Mutating a minibinder against a PE domain-containing protein

The target is a PE domain-containing protein, or possibly one domain of it: MSDDIHEYNPISVEREILSTVNELSKGIGTARDAHKSFLEAERAYKRAYARAFMAHKGPQTEKRVAANIVPEVMDAEDQRDALDVAYSYAKDLNKALSSKLDAIRSVGASVRQAYANAGRGEW

The starting binder is: VPRYSADDPKDRIVIRLMAKFNVEMDLDESEVAENLRAKGADVPPELIREMVAEFRRERARRAR

A model of the two together, with the target as the first chain:
């Protein structure tokens, strides 16, 4: 990445901290909503499957096969599976942002110390 | 960890949800691209740009 994004002063570090806190705050809500969406999709899948299973006449093996290939059931399964992965992804992002915040706070401490030393004329 | 391809309809659902969550977390286009690549999503830059724009518009509509 370009050296142009290199941060050397307390103001730019503080701005980066606040931006990262904002992203993390939104990320907590996003992960909760993703989890809720997954649970709703799982229930929708179970309902679609049960309907398709009960609609088909035959031995249980035939009913299961028939239900699994109903387009509505397949689409609901795909949606549930995608949301399962997406929820895991949202949690991974929150962890990465939390780690980033810790790192930026460490940099901020170093920058503030350098600024304080410069203000006293010490080098 | 499985690779996600924009040409696979099932993978595309996952890719779109990942992009949506990045946008909802207020991440910019370059961060979306980096995070998707880190998860093994093979996504053309133009598709990333389109998804980010789409999800930003959706978020703006909800905020009204």
């Amino acid at each position: 990445m370009s050296d142009d994004i290199h941060e050397y002063n307390p103001i730019s570090v503080e701005r980066e901290i606040l931006s990262t806190v904002n992203e993390l705050s939104k990320g907590i809500g996003t992960a909760r909503d993703a989890h809720k969406s997954f649970l709703e999709a799982e229930r929708a899948y179970k309902r679609a499957y049960a309907r398709a299973f009960m609609a088909h006449k035959g031995p249980q093996t035939e009913k299961r096969v028939a239900a699994n290939i109903v387009p509505e059931v397949m689409d609901a399964e795909d949606q549930r599976d995608a949301l399962d992965v997406a929820y895991s992804y949202a949690k991974d992002l929150n962890k990465a942002l939390s780690s980033k915040l810790d790192a930026i706070r460490s940099v901020g401490a170093s920058v503030r110390q350098a600024y304080a030393n410069a203000g006293r004329g010490e080098w | 960890v499985p690779r996600y391809s924009a040409d696979d309809p099932k993978d595309r659902i996952v890719i779109r949800l990942m992009a949506k969550f990045n946008v909802e977390m207020d991440l910019d286009e370059s961060e979306v691209a980096e995070n998707l690549r880190a998860k093994g999503a093979d996504v053309p830059p133009e598709l990333i740009r389109e998804m980010v724009a789409e999800f930003r518009r959706e978020r703006a509509r909800r905020a009204r």

All structures and binding outcomes here are computed predictions, not measurements.

The first trial changes binder Lys39 to Arg. This lysine, on the second helix, rests against target Tyr89 and forms a salt bridge with target Asp92. The variant's predicted binding parallels that of the starting design, which remains the incumbent, the best design so far. Arginine keeps both interactions, so the two long cations seem interchangeable here.

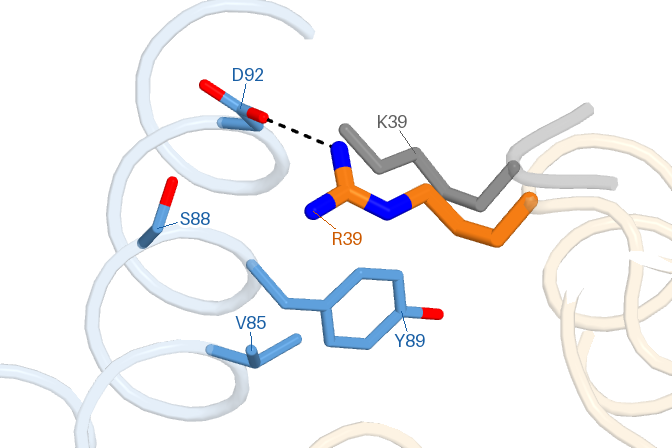
Binder Lys39 to Arg, with the old side chain gray, the new one orange, and target Val85, Ser88, Tyr89 and Asp92 blue. Dashes in these pictures mark polar contacts in a single prediction; only those that persist from model to model count as bonds in the text.

Trial 2 changes binder Leu27 to Val, in a loop where the leucine leans on target Glu23. As a result, predicted affinity is lost. The variant has no reliable pose, though valine may simply be too short to reach the target.

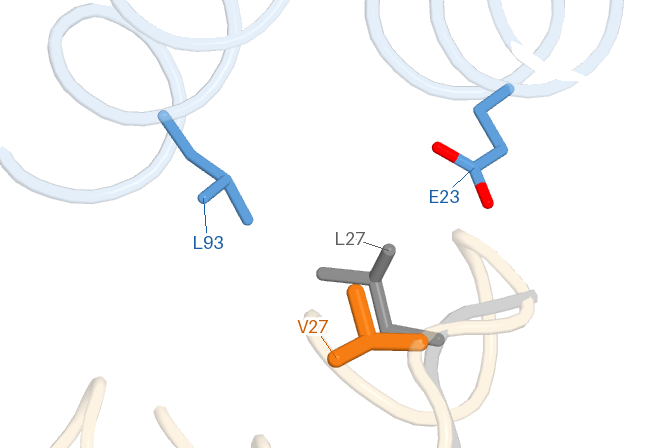
Binder Leu27 to Val, with target Glu23 and Leu93.

Trial 3 combines binder Phe21 to Ile, Glu24 to Arg and Leu27 to Asn. On the first helix, Phe21 covers target Thr30, Ala34, Ala86 and Ala90, and Glu24 grazes target Lys26 and Thr30; Leu27 meets target Glu23. The computed verdict is a loss. The new contacts are uncertain, and no single mutation can take the blame.

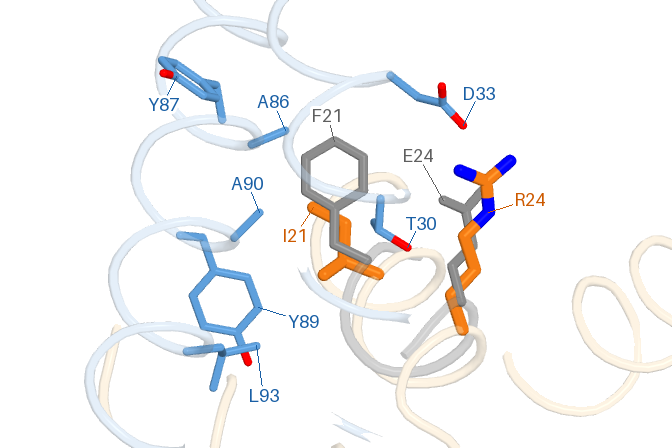
Binder Phe21 to Ile and Glu24 to Arg, with target Thr30, Ala86, Tyr89 and Ala90.

Trial 4 changes binder Val14 to Met, Glu31 to Asn and Leu36 to Trp. Val14, on the first helix, touches target Ala82 and Val85. On the second, Glu31 pairs with target Lys100 near the like-charged target Glu23, and Leu36 brushes target Tyr89. The predicted effect on binding is about nil, and the incumbent stays. Methionine keeps valine's partners, asparagine makes no steady contact, and tryptophan lies against Tyr89 and hydrogen-bonds to it. Binder Leu27 gains target Leu97, while binder Lys10 loses its salt bridge to target Asp78. Gains and losses may cancel.

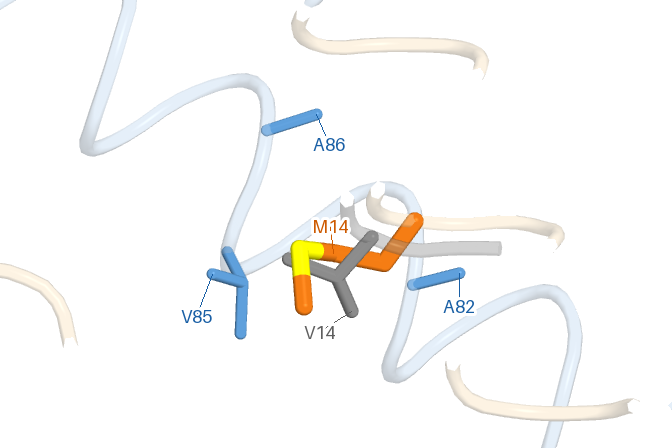
Binder Val14 to Met, with target Ala82, Val85 and Ala86.

Trial 5 changes binder Lys39 to Asn, replacing the cation that contacts target Tyr89 and Asp92. If this mutation is applied, binding is expected to stay about flat, so it is not kept. The salt bridge may be dispensable, but the variant's pose is too uncertain to explain the result.

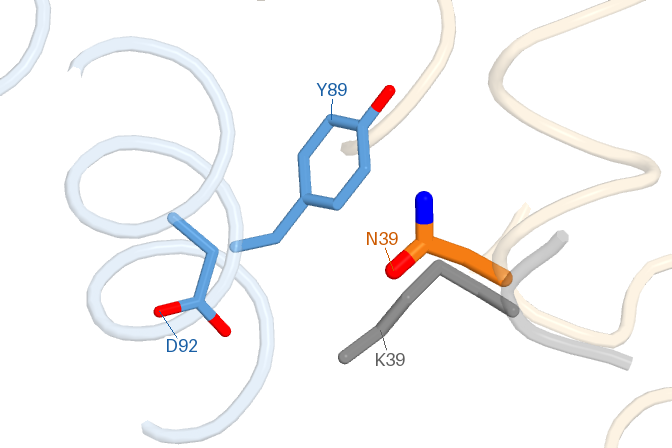
Binder Lys39 to Asn, with target Tyr89 and Asp92.

Trial 6 changes binder Asn22 to Ala. The asparagine, on the first helix, sits against target Tyr89 and hydrogen-bonds to it. The variant outperforms the incumbent in predicted binding and replaces it. Alanine only skims target Tyr89 and Leu93, but binder Asn35 now settles against Tyr89. The smaller side chain perhaps lets its neighbors fit around the ring, offsetting the lost hydrogen bond.

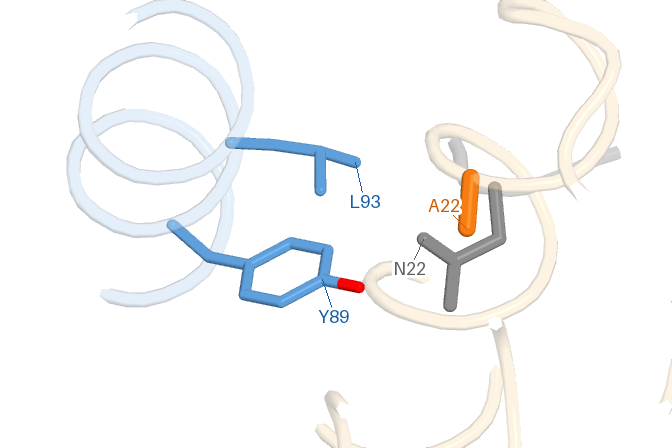
Binder Asn22 to Ala, with target Tyr89 and Leu93.

Trial 7 repeats binder Lys39 to Arg, now alongside Ala22. The lysine lies against target Tyr89 and Asp92, pairing with the latter's charge. Predicted affinity is neither gained nor lost, and lysine stays. Arginine again preserves the ring contact and the salt bridge, which probably explains the tie.

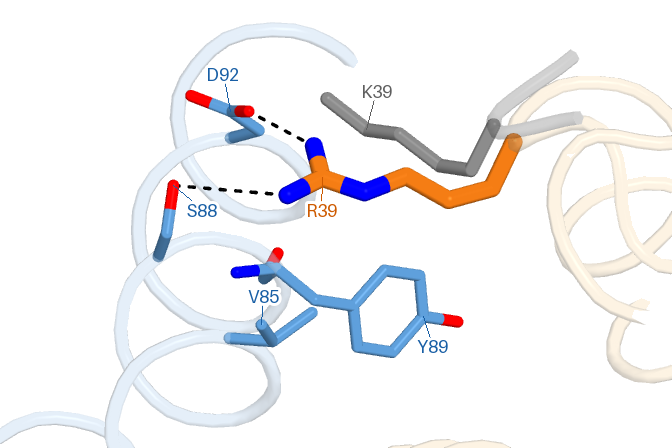
Binder Lys39 to Arg, with target Val85, Ser88, Tyr89 and Asp92.

Trial 8 changes binder Asp26 to Asn. This loop aspartate hydrogen-bonds to the target's own Asn22 and touches target Lys26. The predicted verdict is a loss. No dependable pose emerges, but since the two side chains are similar in shape, the negative charge beside Lys26 is a likely reason to prefer aspartate.

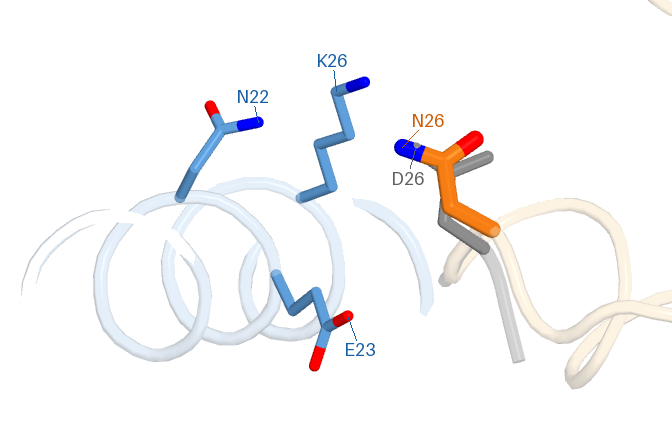
Binder Asp26 to Asn, with target Asn22, Glu23 and Lys26.

Trial 9 combines binder Tyr4 to Leu, Met18 to Ile and Met25 to Asn. Tyr4, in a loop, grazes target Val85. On the first helix, Met18 meets target Tyr89, and Met25 lies across target Gly27, Thr30, Leu93 and Asn94. The modelled effect on binding is strongly unfavorable. The variant cannot be placed reliably. A short polar residue at position 25 could forfeit much packing, although the other mutations may contribute.

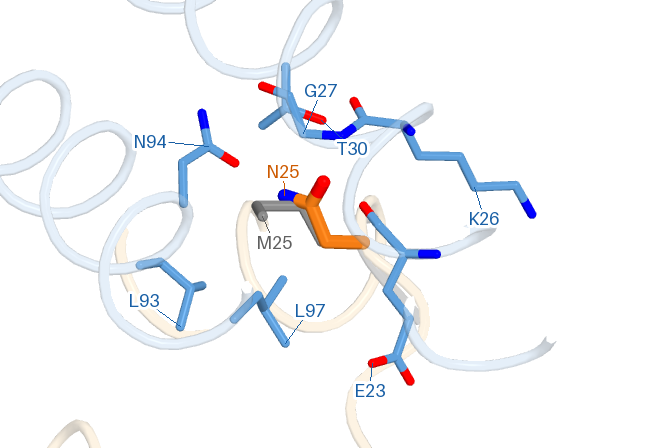
Binder Met25 to Asn, with the variant laid onto the earlier design's pose beside target Gly27, Thr30, Leu93 and Asn94.

Trial 10 changes binder Glu24 to Thr, where the glutamate makes only glancing contact with target Lys26 and Thr30. With this mutation, binding is expected to fall sharply. There is no trustworthy pose, and the old contacts do not explain so large a drop. Threonine's branched side chain may weaken the helix, or the lost charge may matter.

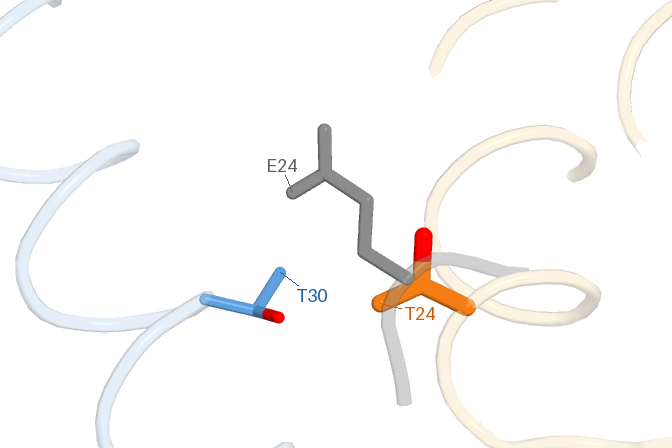
Binder Glu24 to Thr, with target Thr30.

Trial 11 changes binder Glu31 to Trp, replacing the acid that sits near target Glu23 and pairs with target Lys100. The variant's predicted binding falls far short of the incumbent's. Its contacts are unresolved. Asparagine was tolerated here among the mutations of trial 4, so tryptophan's bulk is a likelier cause than the missing salt bridge alone.

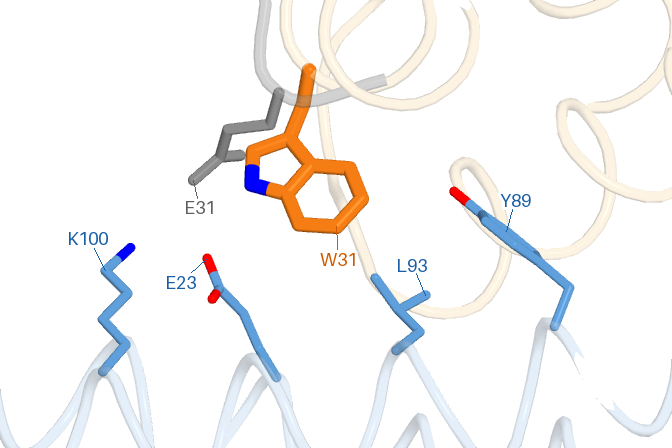
Binder Glu31 to Trp, with target Glu23, Tyr89, Leu93 and Lys100.

Trial 12 changes binder Leu17 to Ala. The leucine projects from the first helix onto target Ala82, Leu83 and Ala86. As a result of the mutation, much predicted affinity is lost. The pose is uncertain, but a methyl group probably cannot cover this nonpolar patch, where small target alanines leave room for a larger partner.

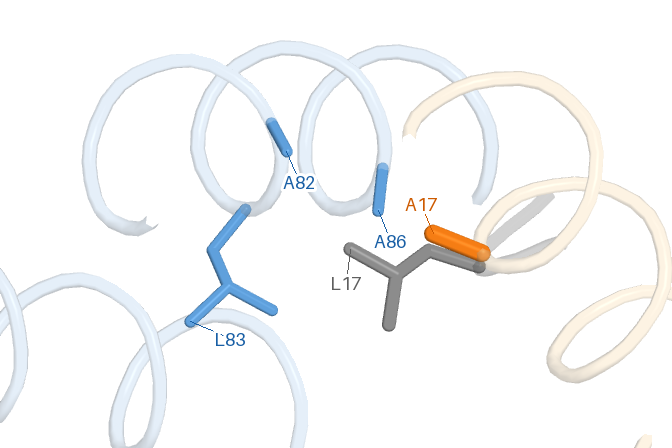
Binder Leu17 to Ala, with target Ala82, Leu83 and Ala86.

Trial 13 changes only binder Met25 to Gln, at the position spanning target Gly27, Thr30, Leu93 and Asn94. The computed verdict is a large loss. No firm pose is available. Glutamine has roughly methionine's reach, which suggests that the trouble lies in burying a polar amide.

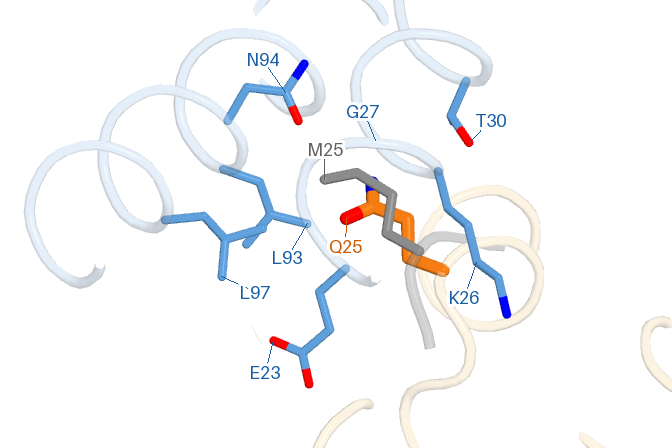
Binder Met25 to Gln, with target Gly27, Thr30, Leu93 and Asn94.

Trial 14 combines binder Tyr4 to Val, Lys10 to Asn and Ile13 to Met. Tyr4 brushes target Val85; on the first helix, Lys10 forms a salt bridge with target Asp78, and Ile13 touches target Ala82. The predicted effect on binding is highly unfavorable. The lost charge pair may contribute, but the pose is unreliable and the mutations cannot be separated.

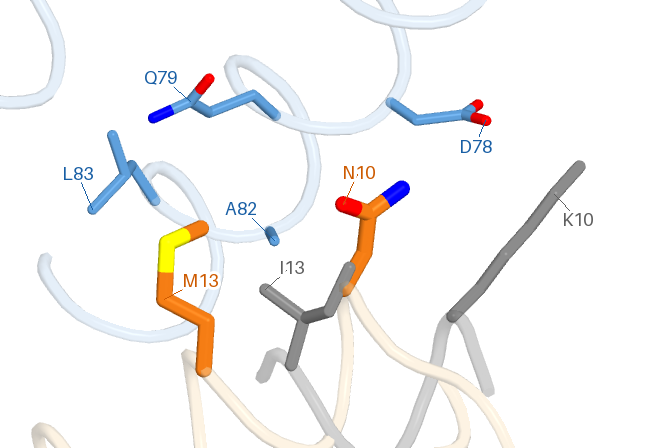
Binder Ile13 to Met and Lys10 to Asn, with target Asp78, Gln79, Ala82 and Leu83.

Trial 15 changes binder Phe21 to Ile by itself. In the incumbent, the ring contacts target Thr30, Ala34 and Ala86. If this mutation is applied, binding is predicted to rise greatly, and the variant becomes the incumbent. Isoleucine keeps Thr30 and Ala86 and trades Ala34 for target Tyr89 and Ala90, while binder Ile13 leaves target Ala82. The compact side chain seems to fit better between the target's helices. In hindsight, the loss in trial 3 probably came from one or both accompanying mutations, although that design also lacked Ala22.

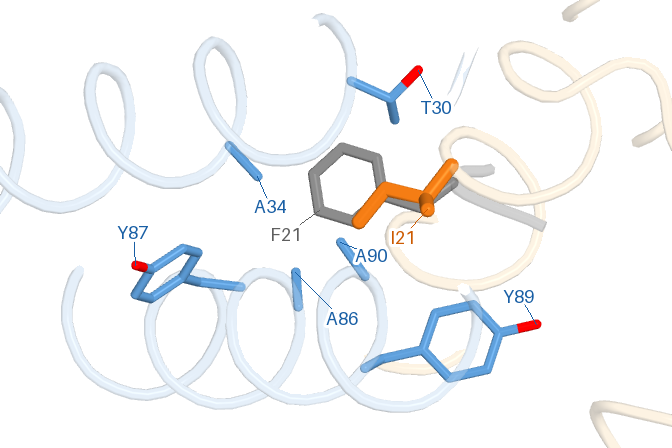
Binder Phe21 to Ile, with target Thr30, Ala34, Ala86, Tyr89 and Ala90.

Trial 16 changes binder Ala22 to Asn, Asp28 to Ser and Lys39 to Arg. Ala22 skims target Tyr89 and Leu93, the loop residue Asp28 has no steady target partner, and Lys39 contacts target Tyr89 and Asp92. The variant outperforms the incumbent in predicted binding, and all three mutations are carried forward. Asparagine restores the packing and hydrogen bond with Tyr89, serine finds no steady partner either, and arginine keeps the ring contact and salt bridge while adding a hydrogen bond to target Ser88. Elsewhere, binder Asp26 forms a salt bridge with target Lys26, binder Arg59 brings a like charge near that lysine, and binder Asn35 replaces binder Leu27 against target Leu93. The added polar contacts may explain the gain, but no one mutation can be credited.

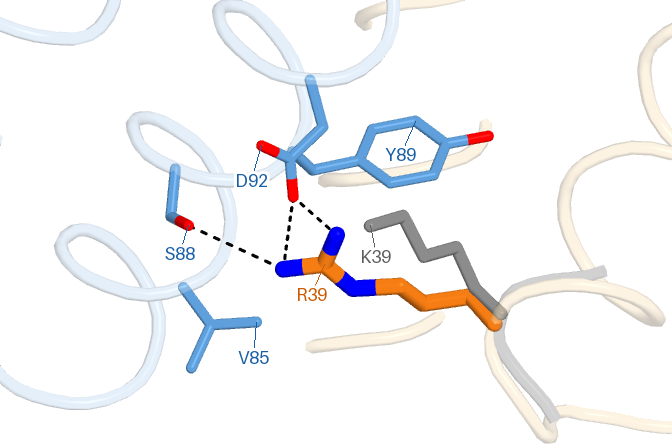
Binder Lys39 to Arg, with target Val85, Ser88, Tyr89 and Asp92.

Trial 17 combines binder Val14 to Phe, Met25 to Arg and Arg39 to Ile. Val14 touches target Ala82 and Val85, Met25 covers target Gly27, Thr30 and Leu93, and Arg39 engages target Ser88, Tyr89 and Asp92. As a result, predicted affinity drops steeply. With no reliable pose, crowding at position 14, a buried charge at 25 and lost polar contacts at 39 all remain possible causes.

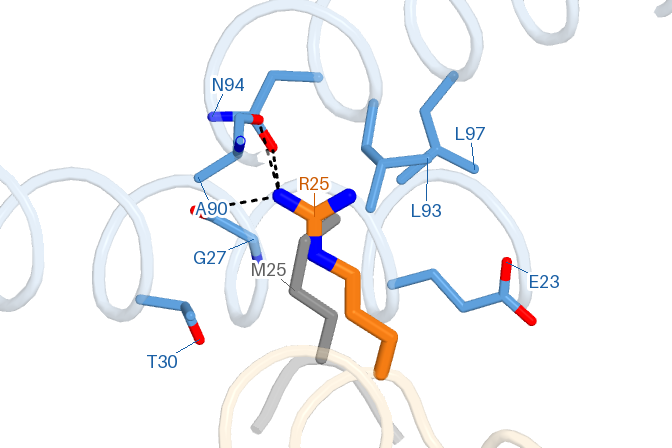
Binder Met25 to Arg, with target Gly27, Thr30, Ala90 and Leu93.

The best design overall is that of trial 16, predicted to bind far better than the start and modelled with a confident interface. Because binder position 22 has reverted, its net mutations are Phe21 to Ile, Asp28 to Ser and Lys39 to Arg: VPRYSADDPKDRIVIRLMAKINVEMDLSESEVAENLRARGADVPPELIREMVAEFRRERARRAR

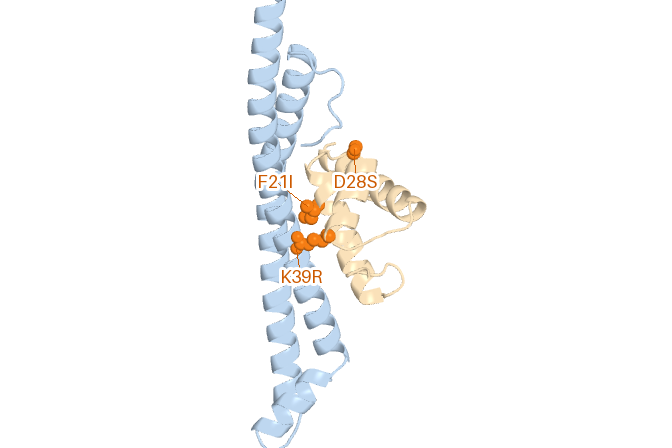
The final complex, with the target pale blue, the binder pale orange and side chains that differ from the start as orange spheres.

Against this target, the predictions favor a nonpolar face on the binder's first helix, with Val14, Leu17, Met18, Ile21 and Met25 covering target Gly27, Thr30 and the helical surface from Ala82 to Leu93. Single mutations give the clearest guidance: leucine's bulk over alanine at 17, isoleucine over phenylalanine at 21, and nonpolar methionine over glutamine at 25.

Around this core, the predictions favor keeping binder Glu24, Asp26 and Leu27 toward target Glu23, Lys26 and Thr30. The best design also pairs binder Lys10 with target Asp78 and sets binder Asn22 and Arg39 against target Tyr89, although Lys10 is never changed alone, the preference at 22 may depend on its neighbors, and 39 tolerates lysine, arginine or asparagine. The changes to avoid, by these predictions, are shortening Leu17 or Leu27, making position 25 polar, neutralizing Asp26, and placing threonine at 24 or tryptophan at 31.